# Fitting an antibody to a helical surface of Helicobacter ZapA

The site addressed here on ZapA, a cell division protein from Helicobacter, mixes glutamates and lysines with aliphatic side chains along its helices and a connecting loop. A binder must cover the nonpolar patches while compensating the neighbouring polar groups for the water they lose. All structures and effects on binding described here are computational predictions, with no experiment behind them.

ZapA sequence: MAQESLEIALNGKRYTISLDPLCDEVRAELKTLFMQEVEPLTLLKLYITKAQEYALICKSLENLYKSLESADNLPQQSVQIEALGNML

Starting antibody Fv: VH: QVQLEQSGAEVKKPGSSVKVSCKASGPTLSYQYFSWVRQAPGQGLEWMGRINPYYGPTNYAQKFQGRVTFTADKSTATSYMELRSLKSEDTAVYYCARAYDANELFAMSVWGLGTTVTVSS VL: DIVMTQSPLSLPVIPGEPASISCRSSQSIDSSDILSDVDWYLQKPGQSPQLLIYLVSKRASGVPDRFSGSGSGTDFTLTISRVEAEDVGVYYCLQEHILLSSTFGGGTKLEIK

Co-folded model of the target and the binder:
């Protein structure tokens, strides 16, 4: 089985990231991000922005789900959240 | 080399809306935001806001909150700025911009050529 | 939103001489707070803006070393050690925040005497 990996430099040390467990979008993004050395401060800022965005997206999905539940005045309607299950 | 290609000039009447597009060369990346900046004739630069084109979250300058909507289509690497309820003072050049690499983060090192929007009766 | 106040509004300079442009923020920008930043832009006549300085003092790629940035707290400065004819244009500071709004200063027009 062919294994894909990415070598990166961080703070003067080299690391290997196995790419096989990652989805295609993440693999492509990591290759682009690490085409040159990335500063640790940049990574910390990226983590903070992604953590905030993730929390807001999850909150928005929860609110959408609650709104669809309150629309149950229409008989026997339900919304399946299968896409969320696939992402987990 | 990243380039930002903006849609063409627009002439609009007061009370209408405008939607300006900005297409980036290359793939959509979750850490490279599109920023929107405008400049009225003879005036300075005015930051309108930014969008994460990958996930969708937006940040708008308070002046435009409620009148502007940013959207993005990550499959085409295109961001859109829609400004509603246009007034003559919205006459300006509208720029999109983004960082070239991640270490610049949100700094605007790559700019479109601008889209002139003229609002007149 | 933070207000950025630039001075001077107009700056006539003789080529070869230094120039200094000041930007003052309405709130302190703590240099140890990783969420906030100050950038500098130049807009030459008839062109889109271009990035000169980010992270208060870091030169963007291709920017000559005669440009430097400094500052902390509420006071930030762009310095040109020797002005050249191609430096003509309007300079803008930008307070940038990675989670909140960003704000441009009003601009400083640099002119050759």
């Amino acid at each position: 089985m062919a294994q894909e990996s990415l070598e990166i430099a961080l703070n003067g040390k080299r690391y290997t990231i196995s790419l096989d467990p990652l989805c295609d979008e993440v693999r492509a993004e990591l290759k682009t991000l690490f085409m040159q050395e990335v500063e640790p401060l940049t990574l910390l800022k990226l983590y903070i922005t992604k953590a905030q965005e993730y929390a807001l997206i999850c909150k928005s999905l929860e609110n959408l789900y609650k709104s669809l539940e309150s629309a149950d005045n229409l008989p026997q309607q339900s919304v399946q959240i299968e896409a969320l299950g696939n992402m987990l | 080399q990243v380039q930002l290609e903006q849609s063409g000039a627009e002439v609009k009447k007061p009370g209408s809306s405008v939607k300006v597009s900005c297409k980036a060369s290359g793939p959509t990346l979750s850490y490279q935001y599109f920023s929107w900046v405008r400049q009225a004739p003879g005036q300075g630069l005015e930051w309108m806001g930014r969008i994460n084109p990958y996930y969708g979250p937006t940040n708008y300058a308070q002046k435009f909150q409620g009148r502007v909507t940013f959207t993005a289509d990550k499959s085409t690497a295109t961001s859109y700025m829609e400004l509603r309820s246009l007034k003559s003072e919205d006459t300006a050049v509208y720029y999109c911009a983004r960082a070239y690499d991640a270490n610049e983060l949100f700094a605007m090192s790559v700019w479109g050529l601008g889209t002139t929007v003229t609002v007149s009766s | 939103d933070i207000v950025m106040t630039q001075s001077p509004l107009s700056l006539p300079v003789i080529p070869g001489e230094p120039a200094s442009i000041s930007c003052r923020s309405s709130q302190s920008i703590d240099s140890s707070d990783i969420l906030s930043d100050v950038d500098w832009y130049l807009q030459k006549p008839g062109q889109s803006p271009q990035l000169l300085i980010y992270l208060v003092s870091k030169r963007a790629s291709g920017v000559p070393d005669r440009f430097s940035g400094s500052g902390s707290g509420t006071d930030f400065t762009l310095t040109i050690s020797r002005v050249e004819a191609e430096d003509v244009g309007v300079y803008y500071c930008l307070q940038e925040h990675i989670l909140l709004s960003s704000t441009f200063g009003g601009g400083t027009k640099l002119e050759i005497k």

Antibody residues are marked HC (heavy chain) or LC (light chain) and numbered sequentially along each chain; unmarked residues belong to ZapA. Each round mutates the best design so far, the current lead, and is judged against it.

## Round 1: HC Y33T and HC N103T

Threonine replaces HC Tyr33, which hydrogen-bonds to Glu53, and HC Asn103, which bonds to Thr42 and the backbone of Glu37 and Glu39. Predicted affinity is lower, and the starting design stays. In a shifted pose, HC Thr33 has no stable partner and HC Thr103 only grazes ZapA. Threonine is probably too short to reproduce either set of bonds.

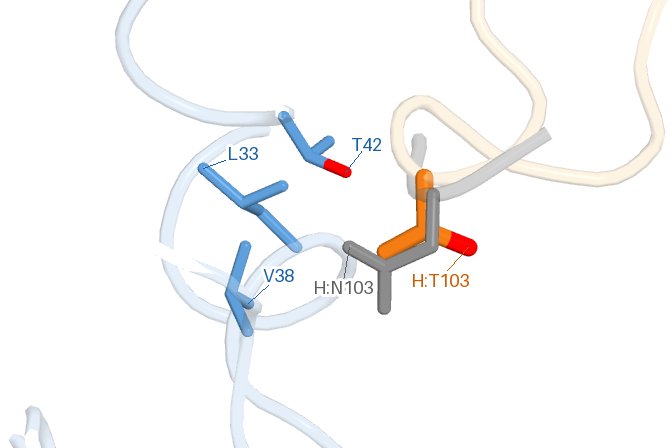
HC N103T near Leu33, Val38 and Thr42, with the old binder overlaid on the new pose (old side chain gray, new orange, target blue). Each close-up shows one of several predicted models, with close polar atoms joined by dashes; a bond that most other predictions lack is treated as absent in the text.

## Round 2: HC S30P and HC N103L

Proline replaces HC Ser30, a hydrogen-bond partner of Glu29 and Lys50, while the loop-binding HC Asn103 becomes leucine. The modelled interaction weakens, so neither is kept. The pose shifts, leaving HC Pro30 against Glu25 and HC Leu103 against Leu33, Gln36 and Val38. Neither side chain can hydrogen-bond, and packing apparently fails to compensate.

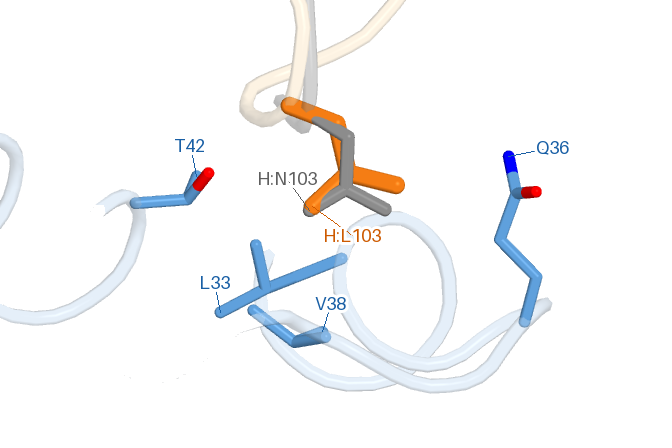
HC N103L with Leu33, Gln36, Val38 and Thr42, the old binder overlaid on the new pose.

## Round 3: HC L29H and HC Y55H

HC Leu29 rests against Glu29 and Thr32, and HC Tyr55 against Ile57; both become histidine. Predicted affinity is higher, making this the current lead. HC His29 keeps the packing, reaches Ala28 and hydrogen-bonds to Thr32, while HC His55 covers Glu53 as well as Ile57. Imidazole, able both to pack and to bond, may suit these partly polar patches enough to offset packing lost elsewhere at Thr49.

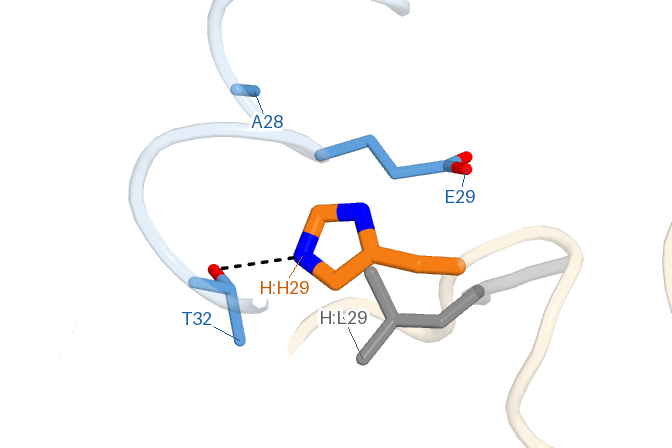
HC L29H beside Ala28, Glu29 and Thr32.

## Round 4: HC Y31L and LC L55P

Leucine replaces HC Tyr31, which lies against Glu29, Leu33 and Leu46 and bonds to the Leu33 backbone. LC Leu55, barely reaching Lys45, becomes proline. The pair lowers predicted affinity and is dropped. HC Leu31 contacts Leu46 and Lys50, LC Pro55 has no lasting contact, and HC His29 loses its hydrogen bond. Removing the broad aromatic ring may unsettle CDR-H1, although the proline could also contribute.

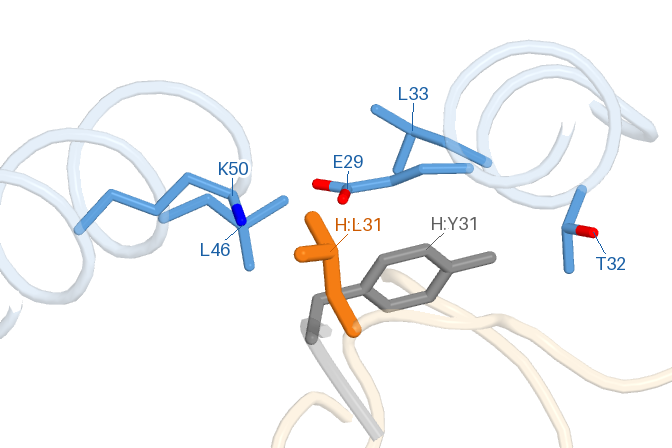
HC Y31L among Glu29, Thr32, Leu33, Leu46 and Lys50.

## Round 5: HC N103D and LC L99R

HC Asn103, bonded to the ZapA loop, becomes aspartate, and LC Leu99, against Gln52, becomes arginine. The modelled interaction is far weaker, and the current lead stands. LC Arg99 still meets Gln52, but HC Asp103 retains only the Thr42 bond. Aspartate has asparagine's shape without its donor group, so lost backbone bonds and a negative charge near Glu37 and Glu39 are likely causes.

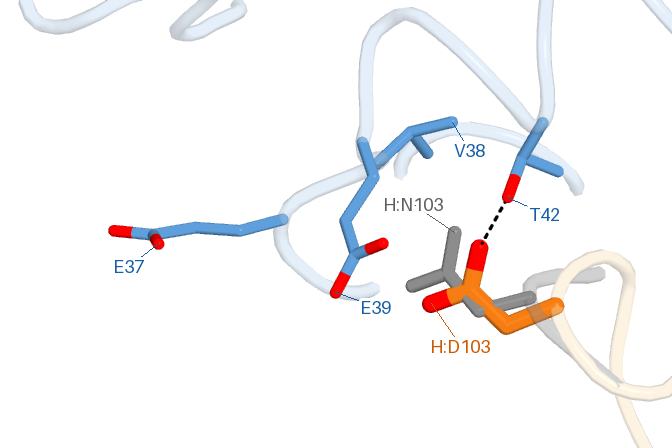
HC N103D with Glu37, Val38, Glu39 and Thr42.

## Round 6: HC N103Y and HC F106Y

Tyrosines replace HC Asn103 at the loop and HC Phe106, which now just brushes Thr49. Predicted affinity falls, and both are discarded. HC Tyr103 packs against Gln36, Val38 and Thr42 but bonds only to the Glu37 backbone, while HC Tyr106 remains marginal. A large ring seems a poor substitute for the compact amide's network of bonds.

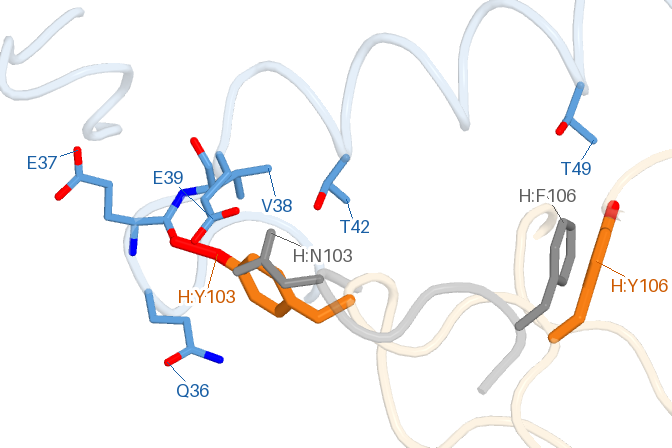
HC N103Y and HC F106Y with Gln36, Glu37, Val38, Glu39, Thr42 and Thr49.

## Round 7: HC Y33K and LC S102N

HC Tyr33, touching Thr49 and hydrogen-bonded to Glu53, becomes lysine; LC Ser102, with no steady contact, becomes asparagine. The modelled interaction gets stronger, and both mutations are carried forward. HC Lys33 forms a salt bridge with Glu53, and HC Phe106 settles back onto Thr49. Since LC Asn102 stays out of contact, charge pairing is the more plausible explanation, though it is not tested alone.

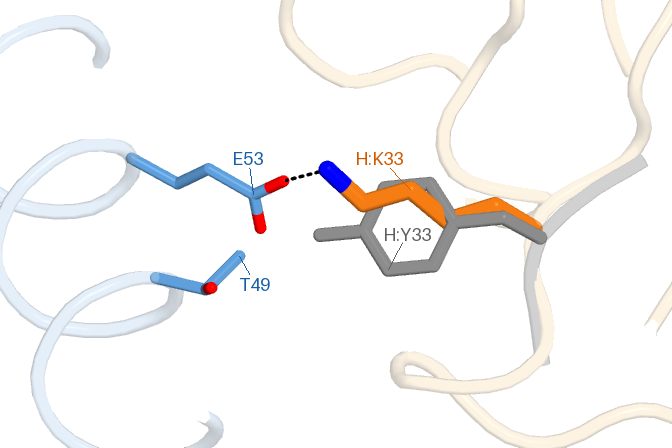
HC Y33K beside Thr49 and Glu53.

## Round 8: HC H29Y, HC P57N and LC I98T

These mutations alter HC His29, bonded to Thr32; HC Pro57, against Glu53 and Leu56; and LC Ile98, against Lys45. Predicted affinity is lower, so none is retained. HC Tyr29 reproduces the histidine's contacts, whereas HC Asn57 and LC Thr98 only skim the surface. Their lost nonpolar packing may account for the decline.

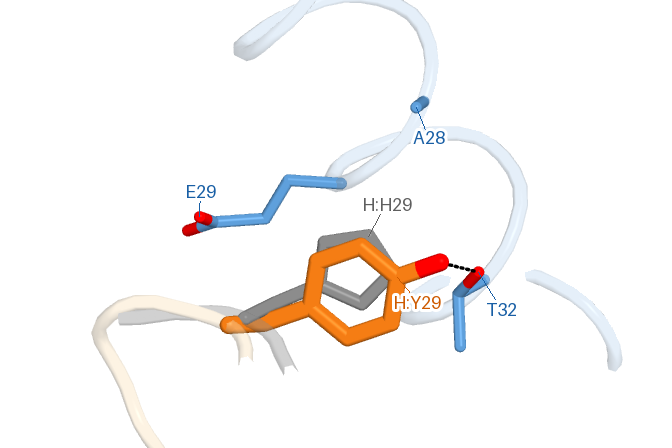
HC H29Y with Ala28, Glu29 and Thr32.

## Round 9: HC H29Y and HC K33H

Tyrosine again replaces HC His29 at Thr32, while histidine replaces HC Lys33, the salt-bridge partner of Glu53. The result is a weaker modelled interaction, and the current lead is unchanged. This time HC Tyr29 packs without bonding to Thr32, and HC His33 offers Glu53 only a hydrogen bond. Mostly neutral histidine probably complements the carboxylate less well than lysine does.

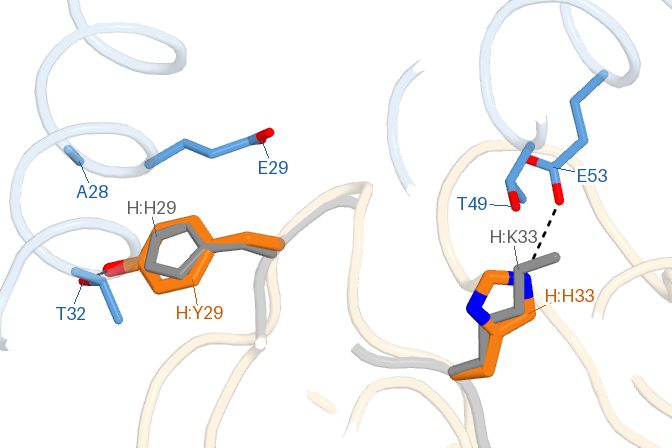
HC H29Y and HC K33H with Ala28, Glu29, Thr32, Thr49 and Glu53.

## Round 10: HC S30Q and HC K33N

Amides replace HC Ser30, bonded to Glu29 and Lys50, and HC Lys33, paired with Glu53. Predicted affinity drops, and the variant is set aside. HC Gln30 scarcely reaches Thr32, HC Asn33 finds no stable partner, and HC His29 loses much of its hold. The combined loss of polar contacts along CDR-H1 is the likely cost.

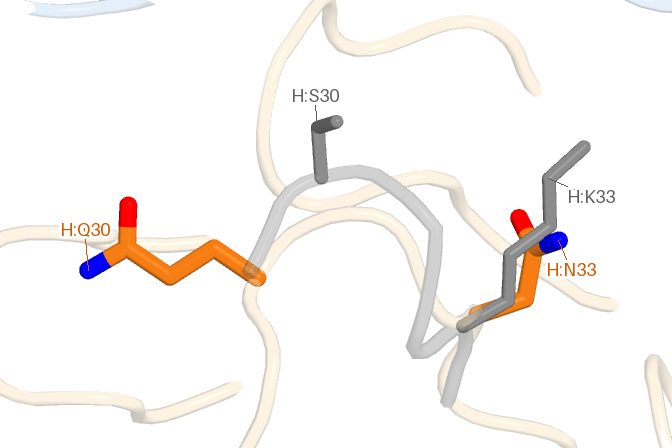
HC S30Q and HC K33N, the old binder overlaid on the new pose, with no target residue near enough to draw.

## Round 11: HC P57K and HC L105F

HC Pro57, against Glu53 and Leu56, becomes lysine, and HC Leu105, against Lys45 and Leu46, becomes phenylalanine. Together they weaken the modelled interaction and are not kept. HC Lys57 lies on Ile57 without forming a salt bridge. HC Phe105 preserves the leucine's contacts, but HC Phe106 loses its packing on Thr49, perhaps through crowding.

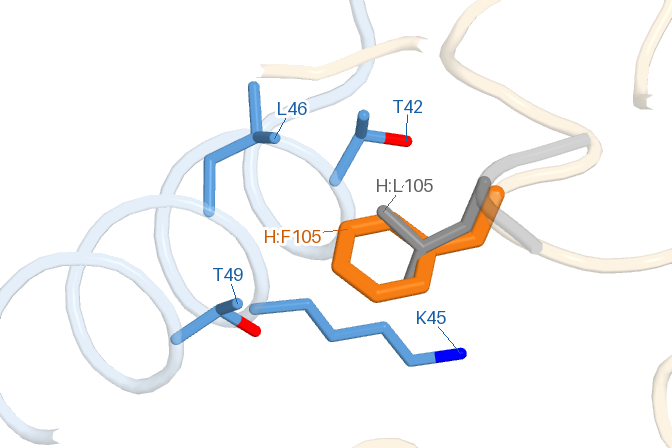
HC L105F among Thr42, Lys45, Leu46 and Thr49.

## Round 12: HC Q32H, HC P57L and LC S101P

Leucine now replaces HC Pro57 at Glu53 and Leu56, alongside mutations of HC Gln32, which grazes Thr32, and the non-contacting LC Ser101. Predicted affinity is essentially unchanged, so the current lead remains. Of the new residues, only HC Leu57 holds a contact, with Glu53. New hydrogen bonds from HC Tyr54 to Glu25 and HC His55 to Glu53 may be balanced by the loss of the one between HC Tyr31 and Leu33.

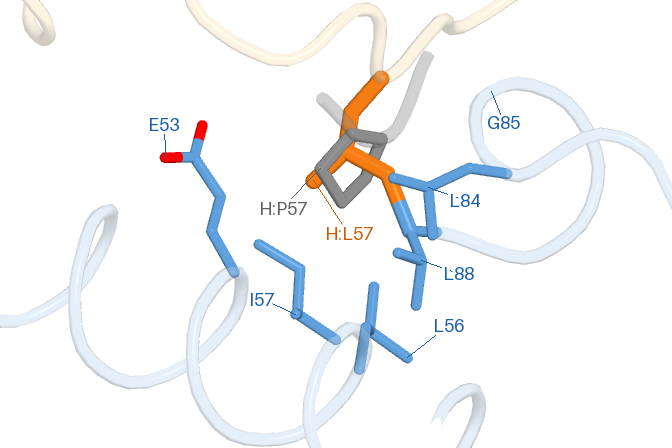
HC P57L with Glu53, Leu56, Ile57, Leu84, Gly85 and Leu88.

## Round 13: HC Q32H, HC F34D and HC P57L

The mutations of HC Gln32, near Thr32, and HC Pro57, on Glu53 and Leu56, recur with aspartate replacing HC Phe34, which has no steady target contact. Predicted affinity rises, and this becomes the current lead. HC Leu57 now spans Glu53, Leu56 and Ile57, plausibly a better hydrophobic fit, and the hydrogen-bond changes of round 12 reappear. Neither HC His32 nor HC Asp34 engages ZapA. The aspartate may act indirectly, but LC S101P is also absent, so its role is unresolved.

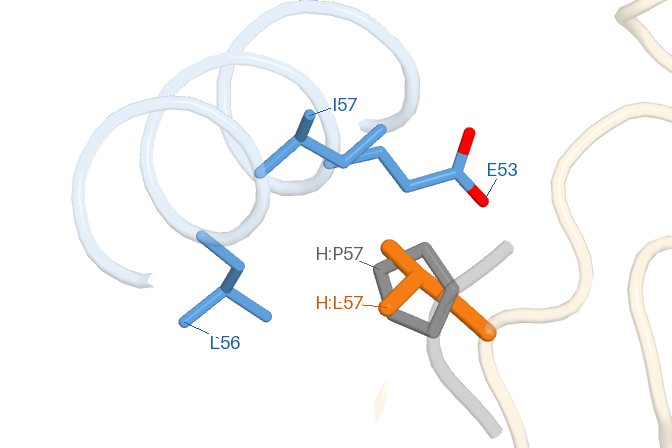
HC P57L beside Glu53, Leu56 and Ile57.

## Round 14: HC S30Q and HC A102F

Glutamine replaces HC Ser30, the partner of Glu29 and Lys50, and phenylalanine replaces HC Ala102, which lightly touches Leu33 and Thr42. The modelled interaction becomes much weaker, and both are rejected. HC Phe102 packs against Thr32, Leu33 and Leu46, but HC Gln30 meets Glu29 without hydrogen bonds. As in round 10, HC His29 loses its Thr32 bond, suggesting that glutamine disturbs CDR-H1; the added ring may compound this.

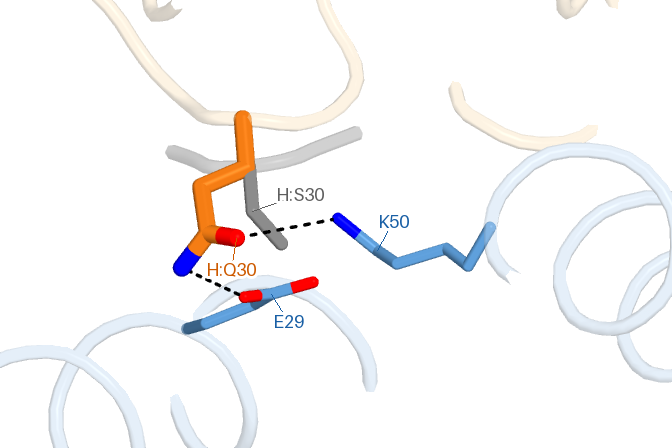
HC S30Q with Glu29 and Lys50.

## Round 15: HC N52D and HC L105S

HC Asn52, hydrogen-bonded to Glu53, becomes aspartate, and HC Leu105, resting on Leu46, becomes serine. Predicted affinity is lower, leaving the current lead in place. HC Asp52 puts a negative charge beside Glu53, which also loses contact with HC His55, and HC Ser105 merely brushes Lys45. Repulsion and lost hydrophobic packing probably both contribute.

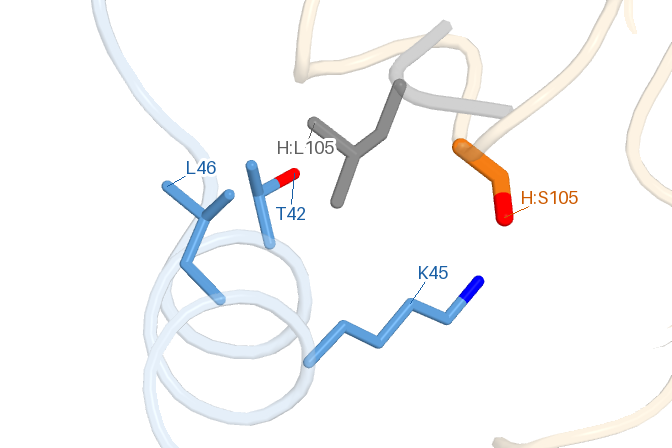
HC L105S near Thr42, Lys45 and Leu46.

## Round 16: HC Y54F, HC Y100V and HC N103E

These mutations replace HC Tyr54, bonded to Glu25; HC Tyr100, barely reaching Gln36; and HC Asn103 at the loop. The modelled interaction is about as strong as before, and the variant is not adopted. HC Phe54 packs against Glu25, and HC Val100 has no stable contact. HC Glu103 makes a backbone hydrogen bond with Thr42 but lies against the like-charged Glu39, whose salt bridge to LC Lys58 disappears. The contacts do not explain why this is tolerated.

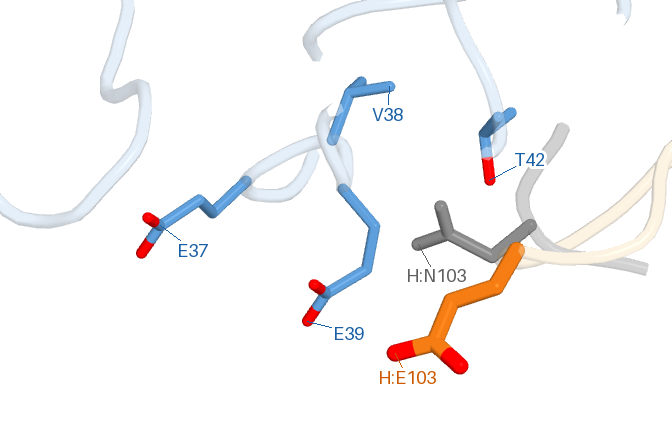
HC N103E with Glu37, Val38, Glu39 and Thr42.

## The resulting design and what ZapA favors

The best design comes from round 13, with a confidently modelled interface and far higher predicted affinity than the start. It carries HC L29H, Q32H, Y33K, F34D, Y55H and P57L, together with LC S102N.

Final sequence: VH: QVQLEQSGAEVKKPGSSVKVSCKASGPTHSYHKDSWVRQAPGQGLEWMGRINPYHGLTNYAQKFQGRVTFTADKSTATSYMELRSLKSEDTAVYYCARAYDANELFAMSVWGLGTTVTVSS VL: DIVMTQSPLSLPVIPGEPASISCRSSQSIDSSDILSDVDWYLQKPGQSPQLLIYLVSKRASGVPDRFSGSGSGTDFTLTISRVEAEDVGVYYCLQEHILLSNTFGGGTKLEIK

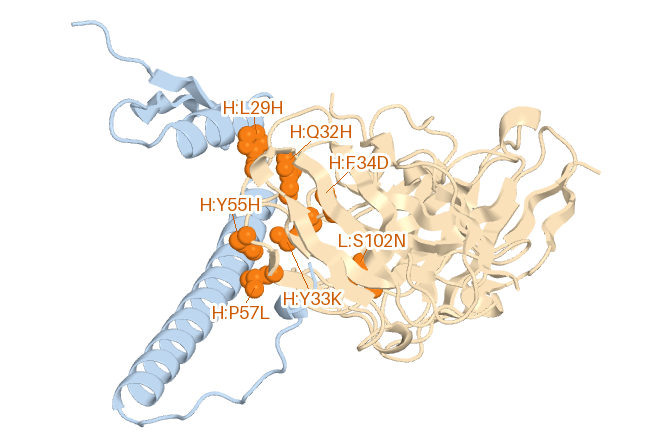
The final complex, with ZapA pale blue, the antibody pale orange and side chains that differ from the start as orange spheres.

Because mutations always arrive together, preferences at single positions are inferences. Around Glu53, the predictions favor a positive charge and hydrogen-bond donors, supplied by HC Lys33, HC Asn52 and HC His55, with aliphatic HC Leu57 covering Leu56 and Ile57. Along the helix bearing Glu29, they favor a polar ring at HC 29, a small hydroxyl side chain at HC 30 and an aromatic at HC 31, while HC Tyr54 and HC Lys74 engage Glu25.

At the acidic loop, no replacement improves on the compact amide of HC Asn103, which bonds to the backbone while LC Lys58 pairs with Glu39. Nonpolar side chains at HC 105 and 106 and LC 34, 35, 98 and 99 cover the helical face from Leu41 to Gln52.

The predictions disfavor aspartate at HC 52 or HC 103, glutamine or proline at HC 30, and small polar residues in place of nonpolar packing. Extra bulk that costs hydrogen bonds fares poorly, and added positive charge appears useful only where it reaches a carboxylate.